Side-chain swaps in a minibinder against a secreted actinomycete protein

The target, a secreted protein from Actinomycetes or possibly one domain of it: MPAGTVSAAGAGTTTAGAVTADDTPPPAVEDFAYPEADRIFKERGIKLKSGDGHILLATCDSRPGLLEVNARGMSTTDPVGHGRFCFQVTGATGRLSLELPSVYGAKGNDYAVRVDMQTGTEAKSFDVQKNKWTPVGETADPQERVFTLLEITATA

The starting binder, a 67-residue minibinder: NKEIEELIKIIKIMLKPVKALKKIIQELMLENNSDEVEFIFRIIQEIIYMLDKALKRLEKIEEEEQQ

The site on the target spans strand residues Glu68, Asn70, Ala71, Arg84, Tyr104, Lys107, Trp133 and Pro135, loop residues Arg72, Gly73, Met74 and Glu144, and helical residues Glu138 and Thr139. The binder faces it with helices 1 and 2. Every structure and binding outcome here is computed, and none is measured. Each round makes swaps in the parent sequence, meaning the best design so far, and is judged against it.

Round 1. Problem: What does Phe41→Ala, in the binder's helix 2, do to the complex? Solution: It is predicted to destabilize the complex severely. Phe41 packs against the target's Tyr104, Trp133 and Thr139, and with alanine there the binder has no reliable placement. A methyl group cannot fill the space of a phenyl ring, so the swap probably empties a central hydrophobic contact. The parent stays.

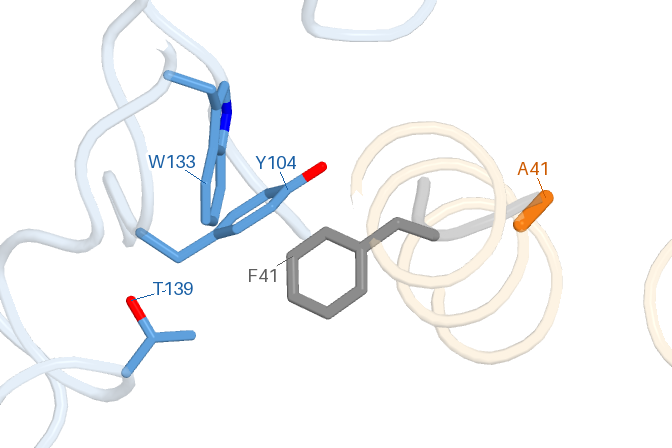
Phe41→Ala beside the target's Tyr104, Trp133 and Thr139, with the old side chain gray, the new one orange and target residues blue. The close-ups each come from a single predicted structure, whose polar contacts are dashed; the description keeps to bonds found in a majority of the models.

Round 2. Problem: How does the binder fare with Lys19→Arg + Gln26→Val in helix 1 and Glu46→Tyr + Tyr49→Arg in helix 2? Solution: It comes out far behind in the prediction and is dropped. In the parent, Lys19 has no lasting contact and Gln26 only grazes the target's Pro135 and Thr139. Glu46 lies against the target's Arg72 and hydrogen-bonds to the backbone of Gly73, on which Tyr49 rests. The variant's placement is uncertain. Removing an acid and adding a base near Arg72 could be costly, but no single swap can be blamed.

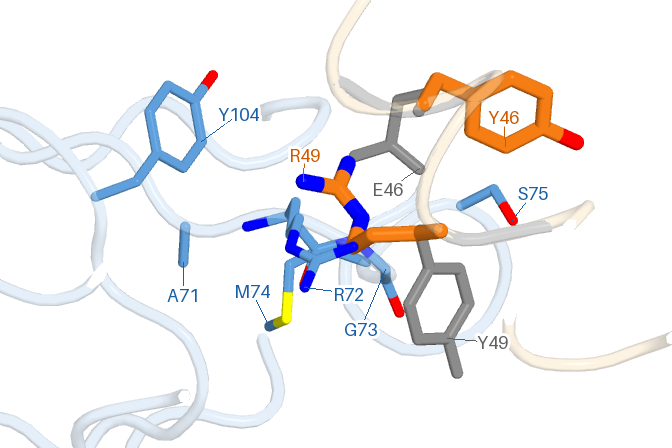
Glu46→Tyr + Tyr49→Arg overlaid on the parent's pose, near the target's Arg72, Gly73 and Met74.

Round 3. Problem: What follows from Asn33→Glu, in the loop between the binder's helices? Solution: Predicted affinity falls, so the swap is left out. Asn33 hardly reaches the target's Trp133, whereas glutamate packs against Lys132 and Trp133 and hydrogen-bonds to the Trp133 backbone. The binder's Lys23 also gains a salt bridge to the target's Glu144. These added contacts do not explain the decline.

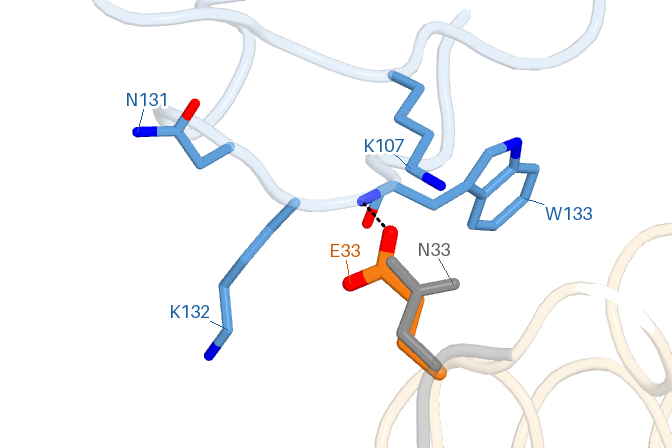
Asn33→Glu with the target's Lys107, Asn131, Lys132 and Trp133.

Round 4. Problem: Where does Lys22→Gln + Glu38→Phe + Arg42→Tyr + Glu46→Met leave the binder? Solution: It is expected to be a much weaker binder, and the parent stands. Lys22, in helix 1, has no regular partner. In helix 2, Glu38 forms a salt bridge with the target's Lys107, Arg42 leans on Arg84, and Glu46 holds the Arg72–Gly73 loop. The variant finds no dependable binding mode. Greasier side chains may suit this charged surface poorly, though their separate effects are unknown.

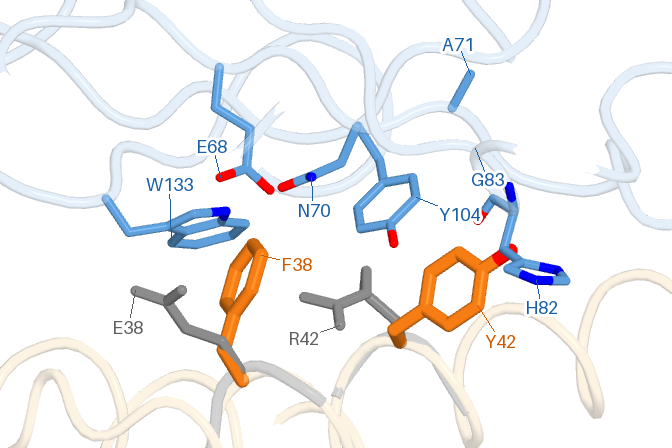
Glu38→Phe + Arg42→Tyr overlaid on the parent's pose, near the target's Glu68, Asn70, Tyr104 and Trp133.

Round 5. Problem: What is the effect of Arg42→Gln alone, in helix 2? Solution: The variant comes out behind in the prediction and is set aside. Arg42 packs against the target's Arg84 despite their shared positive charge. Glutamine removes that repulsion, yet the model can no longer place the binder with confidence. The packing of the larger side chain may be worth more than the charge costs.

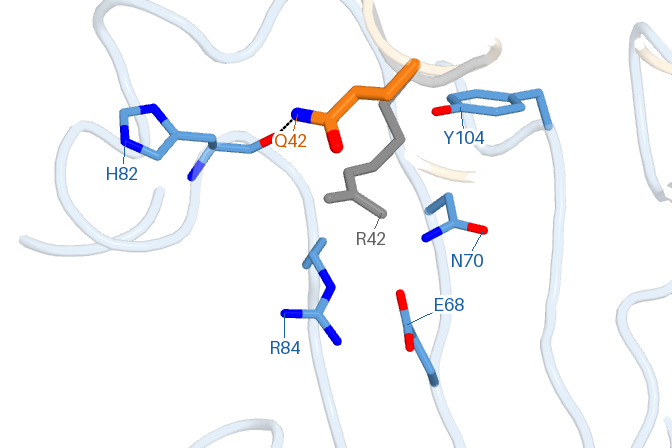
Arg42→Gln with the target's Glu68, Asn70, His82, Arg84 and Tyr104.

Round 6. Problem: How does the complex respond to Gln45→Met, in helix 2? Solution: Predicted affinity rises sharply, and Met45 joins the parent sequence. Gln45 lies against the target's Arg72 and Tyr104, while methionine here packs on Tyr104 alone. A flexible, nonpolar side chain plausibly suits that ring better than an amide, which must shed water to be buried. Elsewhere, the binder's Lys22 gains a salt bridge to the target's Glu144, and Arg42 stops packing on Arg84.

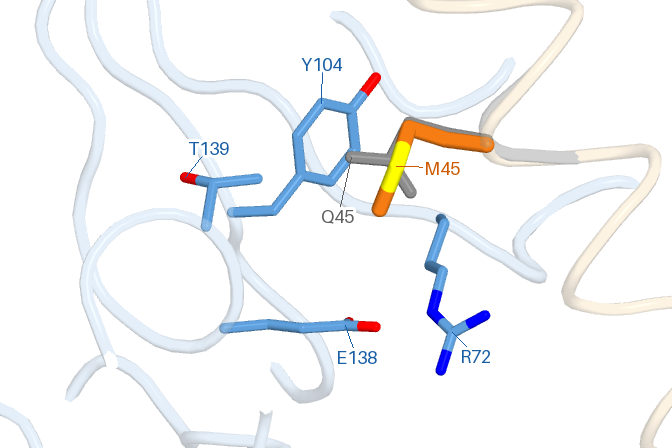
Gln45→Met with the target's Arg72, Tyr104, Glu138 and Thr139.

Round 7. Problem: What happens with Arg42→Tyr, in helix 2? Solution: Predicted affinity is about unchanged, and Arg42 remains. Tyrosine trades arginine's like-charge approach to the target's Arg84 for packing on His82 and Gly83. The binder's Phe39 also meets His82, while Glu38 stops packing on Lys107, hydrogen-bonds to Asn70 and forms a salt bridge with Arg84. Gains and losses seem to cancel. Together with round 5, this suggests that bulk matters more than charge at position 42, although the two parents differ.

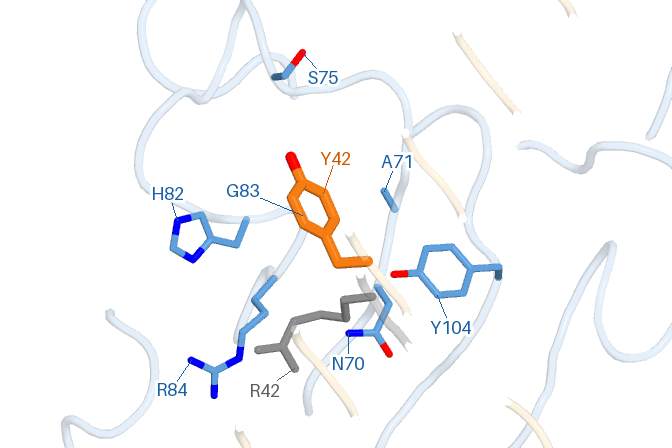
Arg42→Tyr with the target's Asn70, His82, Gly83 and Arg84.

Round 8. Problem: How does Lys22→Asn + Leu30→Val + Glu38→Gln + Glu46→Ala compare with the parent? Solution: The set is predicted to destabilize the complex greatly and is discarded. In the parent's helix 1, Lys22 pairs with the target's Glu144 and Leu30 rests on Pro135. In helix 2, Glu38 pairs with Lys107 and Glu46 bonds to the Gly73 backbone. The variant has no trustworthy pose. Each swap removes charge or reach, so the losses may add up.

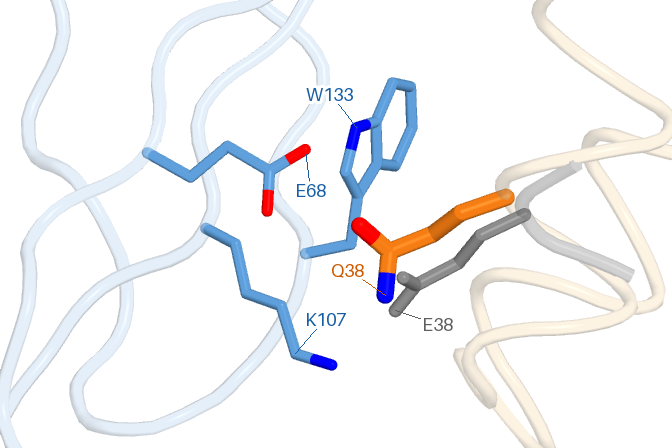
Glu38→Gln overlaid on the parent's pose, beside the target's Glu68, Lys107 and Trp133.

Round 9. Problem: What comes of Gln26→Ser + Glu38→Lys + Arg42→Pro + Tyr49→Arg? Solution: Predicted affinity falls steeply, and the parent is kept. Gln26, in helix 1, now hydrogen-bonds to the backbone of the target's Thr139. In helix 2, Glu38 pairs with Lys107, Arg42 sits near Arg84, and Tyr49 covers Arg72 and Gly73. The variant cannot be positioned reliably. Serine may be too short, proline may disrupt the helix, and the new positive charges may be repelled by Lys107 and Arg72, but these causes cannot be separated.

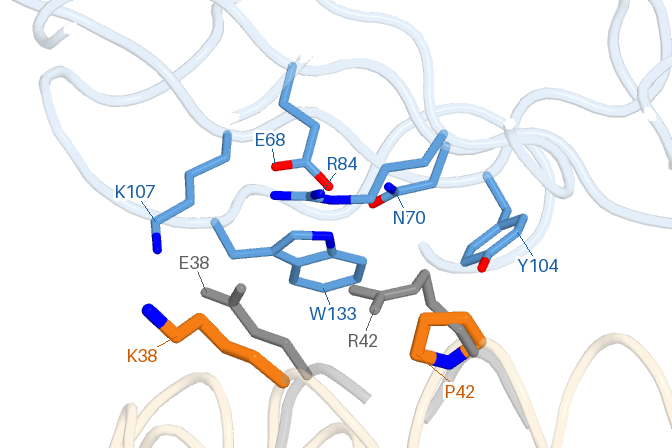
Glu38→Lys + Arg42→Pro overlaid on the parent's pose, near the target's Glu68, Arg84, Tyr104 and Lys107.

Round 10. Problem: What does Asp52→Glu, in helix 2, change? Solution: It comes out level in the prediction and is not adopted in this round. Aspartate only brushes the target's Arg72, while glutamate, one methylene longer, forms a salt bridge with it. The binder's Gln26 gains packing on the target's Trp133, and Leu30 loses Pro135. An exposed salt bridge competes with water, which may be why it adds so little.

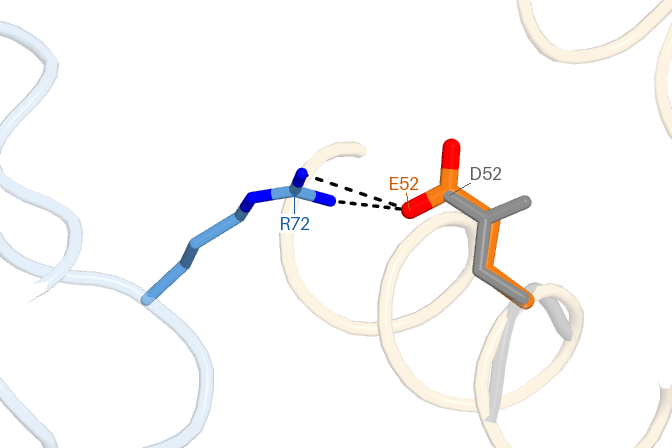
Asp52→Glu with the target's Arg72.

Round 11. Problem: How does the binder do with Glu46→Lys, in helix 2? Solution: A much weaker binder is expected, and Glu46 stays. Glutamate packs against the target's Arg72 and hydrogen-bonds to the Gly73 backbone. Lysine does neither, making only glancing contact with Ser75, and the binder shifts position. Its side chain cannot accept a hydrogen bond and is probably repelled by Arg72. Tyrosine, methionine and alanine here also belong to variants far behind in the prediction, but only this round isolates the position.

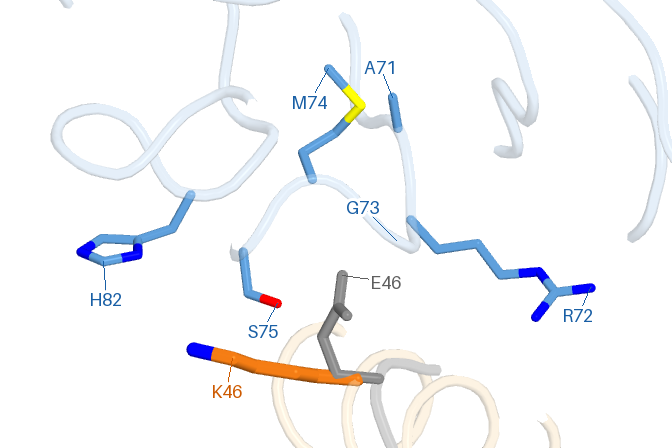
Glu46→Lys with the target's Arg72, Gly73, Met74 and Ser75.

Round 12. Problem: What is the result of Ile11→Thr + Lys22→Arg + Met29→Ile in helix 1, with Asp52→Glu in helix 2? Solution: The variant comes out ahead in the prediction, and all four swaps pass into the parent sequence. Position 11 has no steady contact before or after. Arg22 keeps the salt bridge to the target's Glu144, and Ile29 keeps the packing on Trp133. Glu52 pairs with Arg72 but also nears the like-charged Glu138. The binder's Lys23 gains a bridge to Glu144, and Arg42 packs on Arg84 again. Asp52→Glu is neutral alone, so the gain probably involves the other swaps, none of which can be singled out.

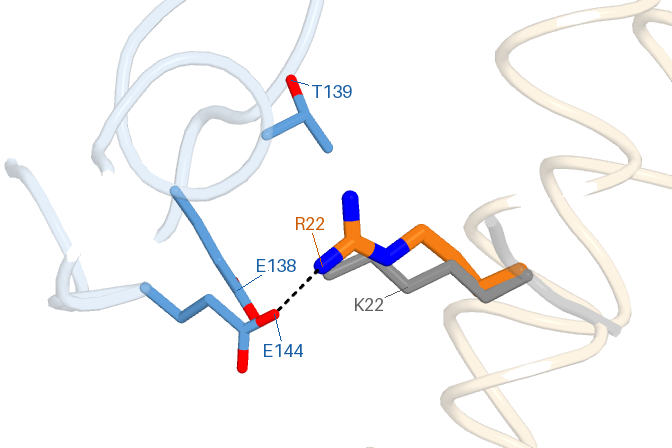
Lys22→Arg with the target's Glu138, Thr139 and Glu144.

Round 13. Problem: What does Pro17→Thr, in helix 1, do? Solution: It is predicted to stabilize the complex and is carried forward. Neither residue holds a contact with the target, but the binder's Arg22 now packs on the target's Thr139, and Arg42 forms a salt bridge with Glu68. Proline lacks the backbone NH that a helix uses for hydrogen bonding, so replacing it may let the helix settle and present its side chains better.

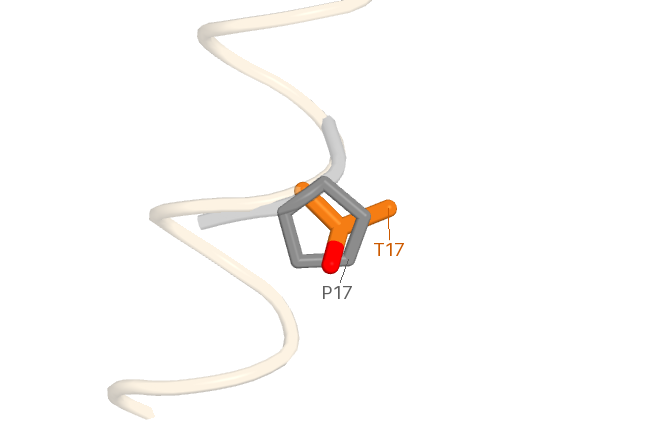
Pro17→Thr, with no target residue close enough to be drawn.

Round 14. Problem: How does Gln26→Trp, in helix 1, turn out? Solution: Predicted affinity drops, and Gln26 is retained. Tryptophan exchanges the hydrogen bond to the backbone of the target's Thr139 for packing on Thr134 and Pro135. The binder's Arg22 leaves Thr139 and pairs with Glu138, Lys23 loses Glu144, and Glu38 gives up packing on Lys107 to pack against and hydrogen-bond with Trp133. The bulky ring seems to unsettle a polar network that serves better than the new contacts.

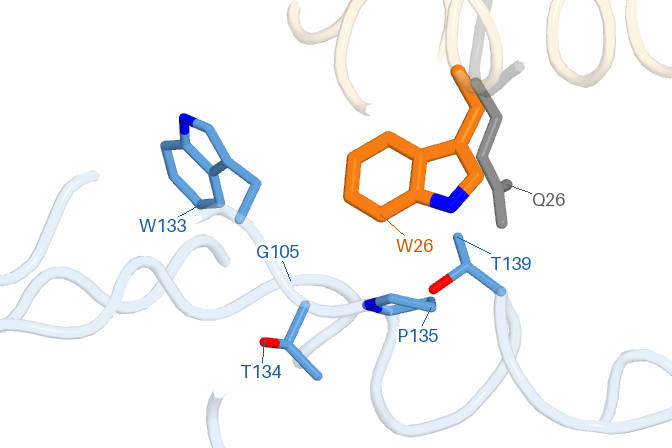
Gln26→Trp with the target's Trp133, Thr134, Pro135 and Thr139.

Round 15. Problem: What is the outcome of Lys9→Arg, in helix 1? Solution: The expected binding strength is much the same, so Lys9 stays. Neither side chain engages the target, and the charge is conserved. The bridge from the binder's Arg42 to the target's Glu68 disappears, which suggests that it contributes little.

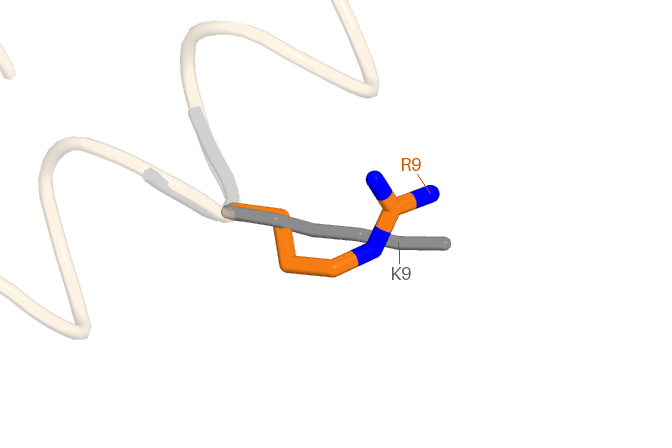
Lys9→Arg, with no target residue near enough to be shown.

Round 16. Problem: What do Lys23→Met + Leu30→Glu in helix 1 and Glu38→Lys + Tyr49→Leu in helix 2 do together? Solution: They put the variant far behind in the prediction, and the parent holds. Met23 loses the bridge to the target's Glu144, and Glu30, like leucine, only skims Trp133 and Pro135. Lys38 turns the repulsion with Glu68 into a salt bridge, but forfeits the bridge to Lys107 and faces like charges there and at Arg84. Leu49 packs on Arg72 in place of Gly73. The binder's Asn33 gains contact with Lys107, and Arg42 loses Glu68. Poorer charge matching is a likely cause, though no swap is isolated.

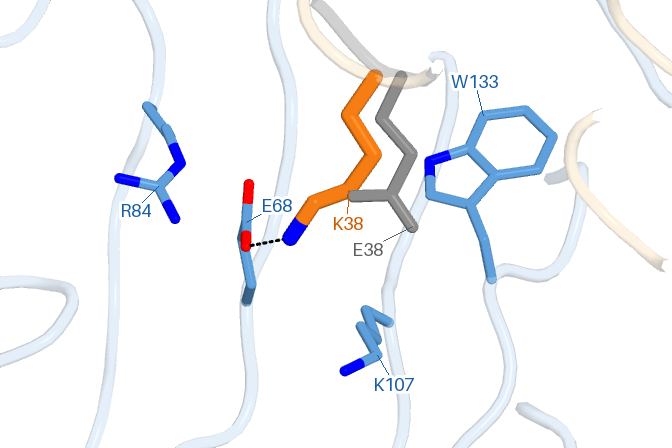
Glu38→Lys with the target's Glu68, Arg84, Lys107 and Trp133.

The best design is that of round 13, carrying Ile11→Thr + Pro17→Thr + Lys22→Arg + Met29→Ile + Gln45→Met + Asp52→Glu. Its interface is modelled with confidence, and it is expected to be a far stronger binder than the start.

Its sequence: NKEIEELIKITKIMLKTVKALRKIIQELILENNSDEVEFIFRIIMEIIYMLEKALKRLEKIEEEEQQ

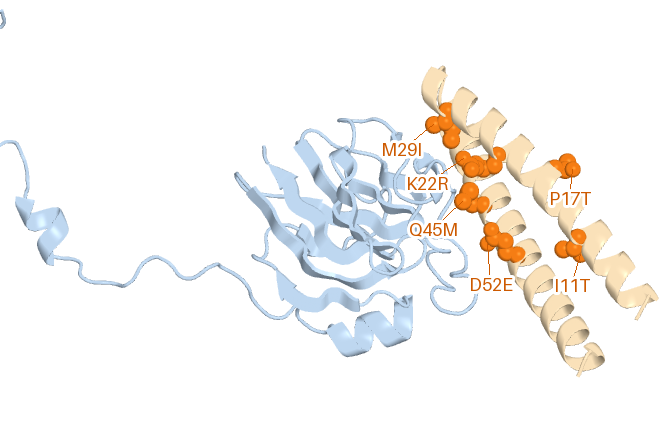
The whole final complex, with the target pale blue, the binder pale orange and side chains that differ from the start as orange spheres.

For this target, the predictions favor a hydrophobic center with matched polar groups around it. The center needs a large side chain such as Phe41 against the target's Tyr104, Trp133 and Thr139, and a flexible nonpolar Met45, which finally touches Arg72, Tyr104 and Thr139. Single swaps also favor an acid at binder position 46 for the Arg72–Gly73 loop, glutamine at 26 for the Thr139 backbone, and a large residue at 42. With less direct support, the predictions favor an acid at 38 for Lys107, bases at 19, 22 and 23 for Glu144, a nonpolar residue at 29 for Trp133, and tyrosine at 49 over Gly73. Either acid serves at 52. They argue against shrinking Phe41, reversing the charge at 46, tryptophan at 26, glutamine at 42, glutamate at 33 and proline within helix 1, as well as swapping away several of the polar contacts at once.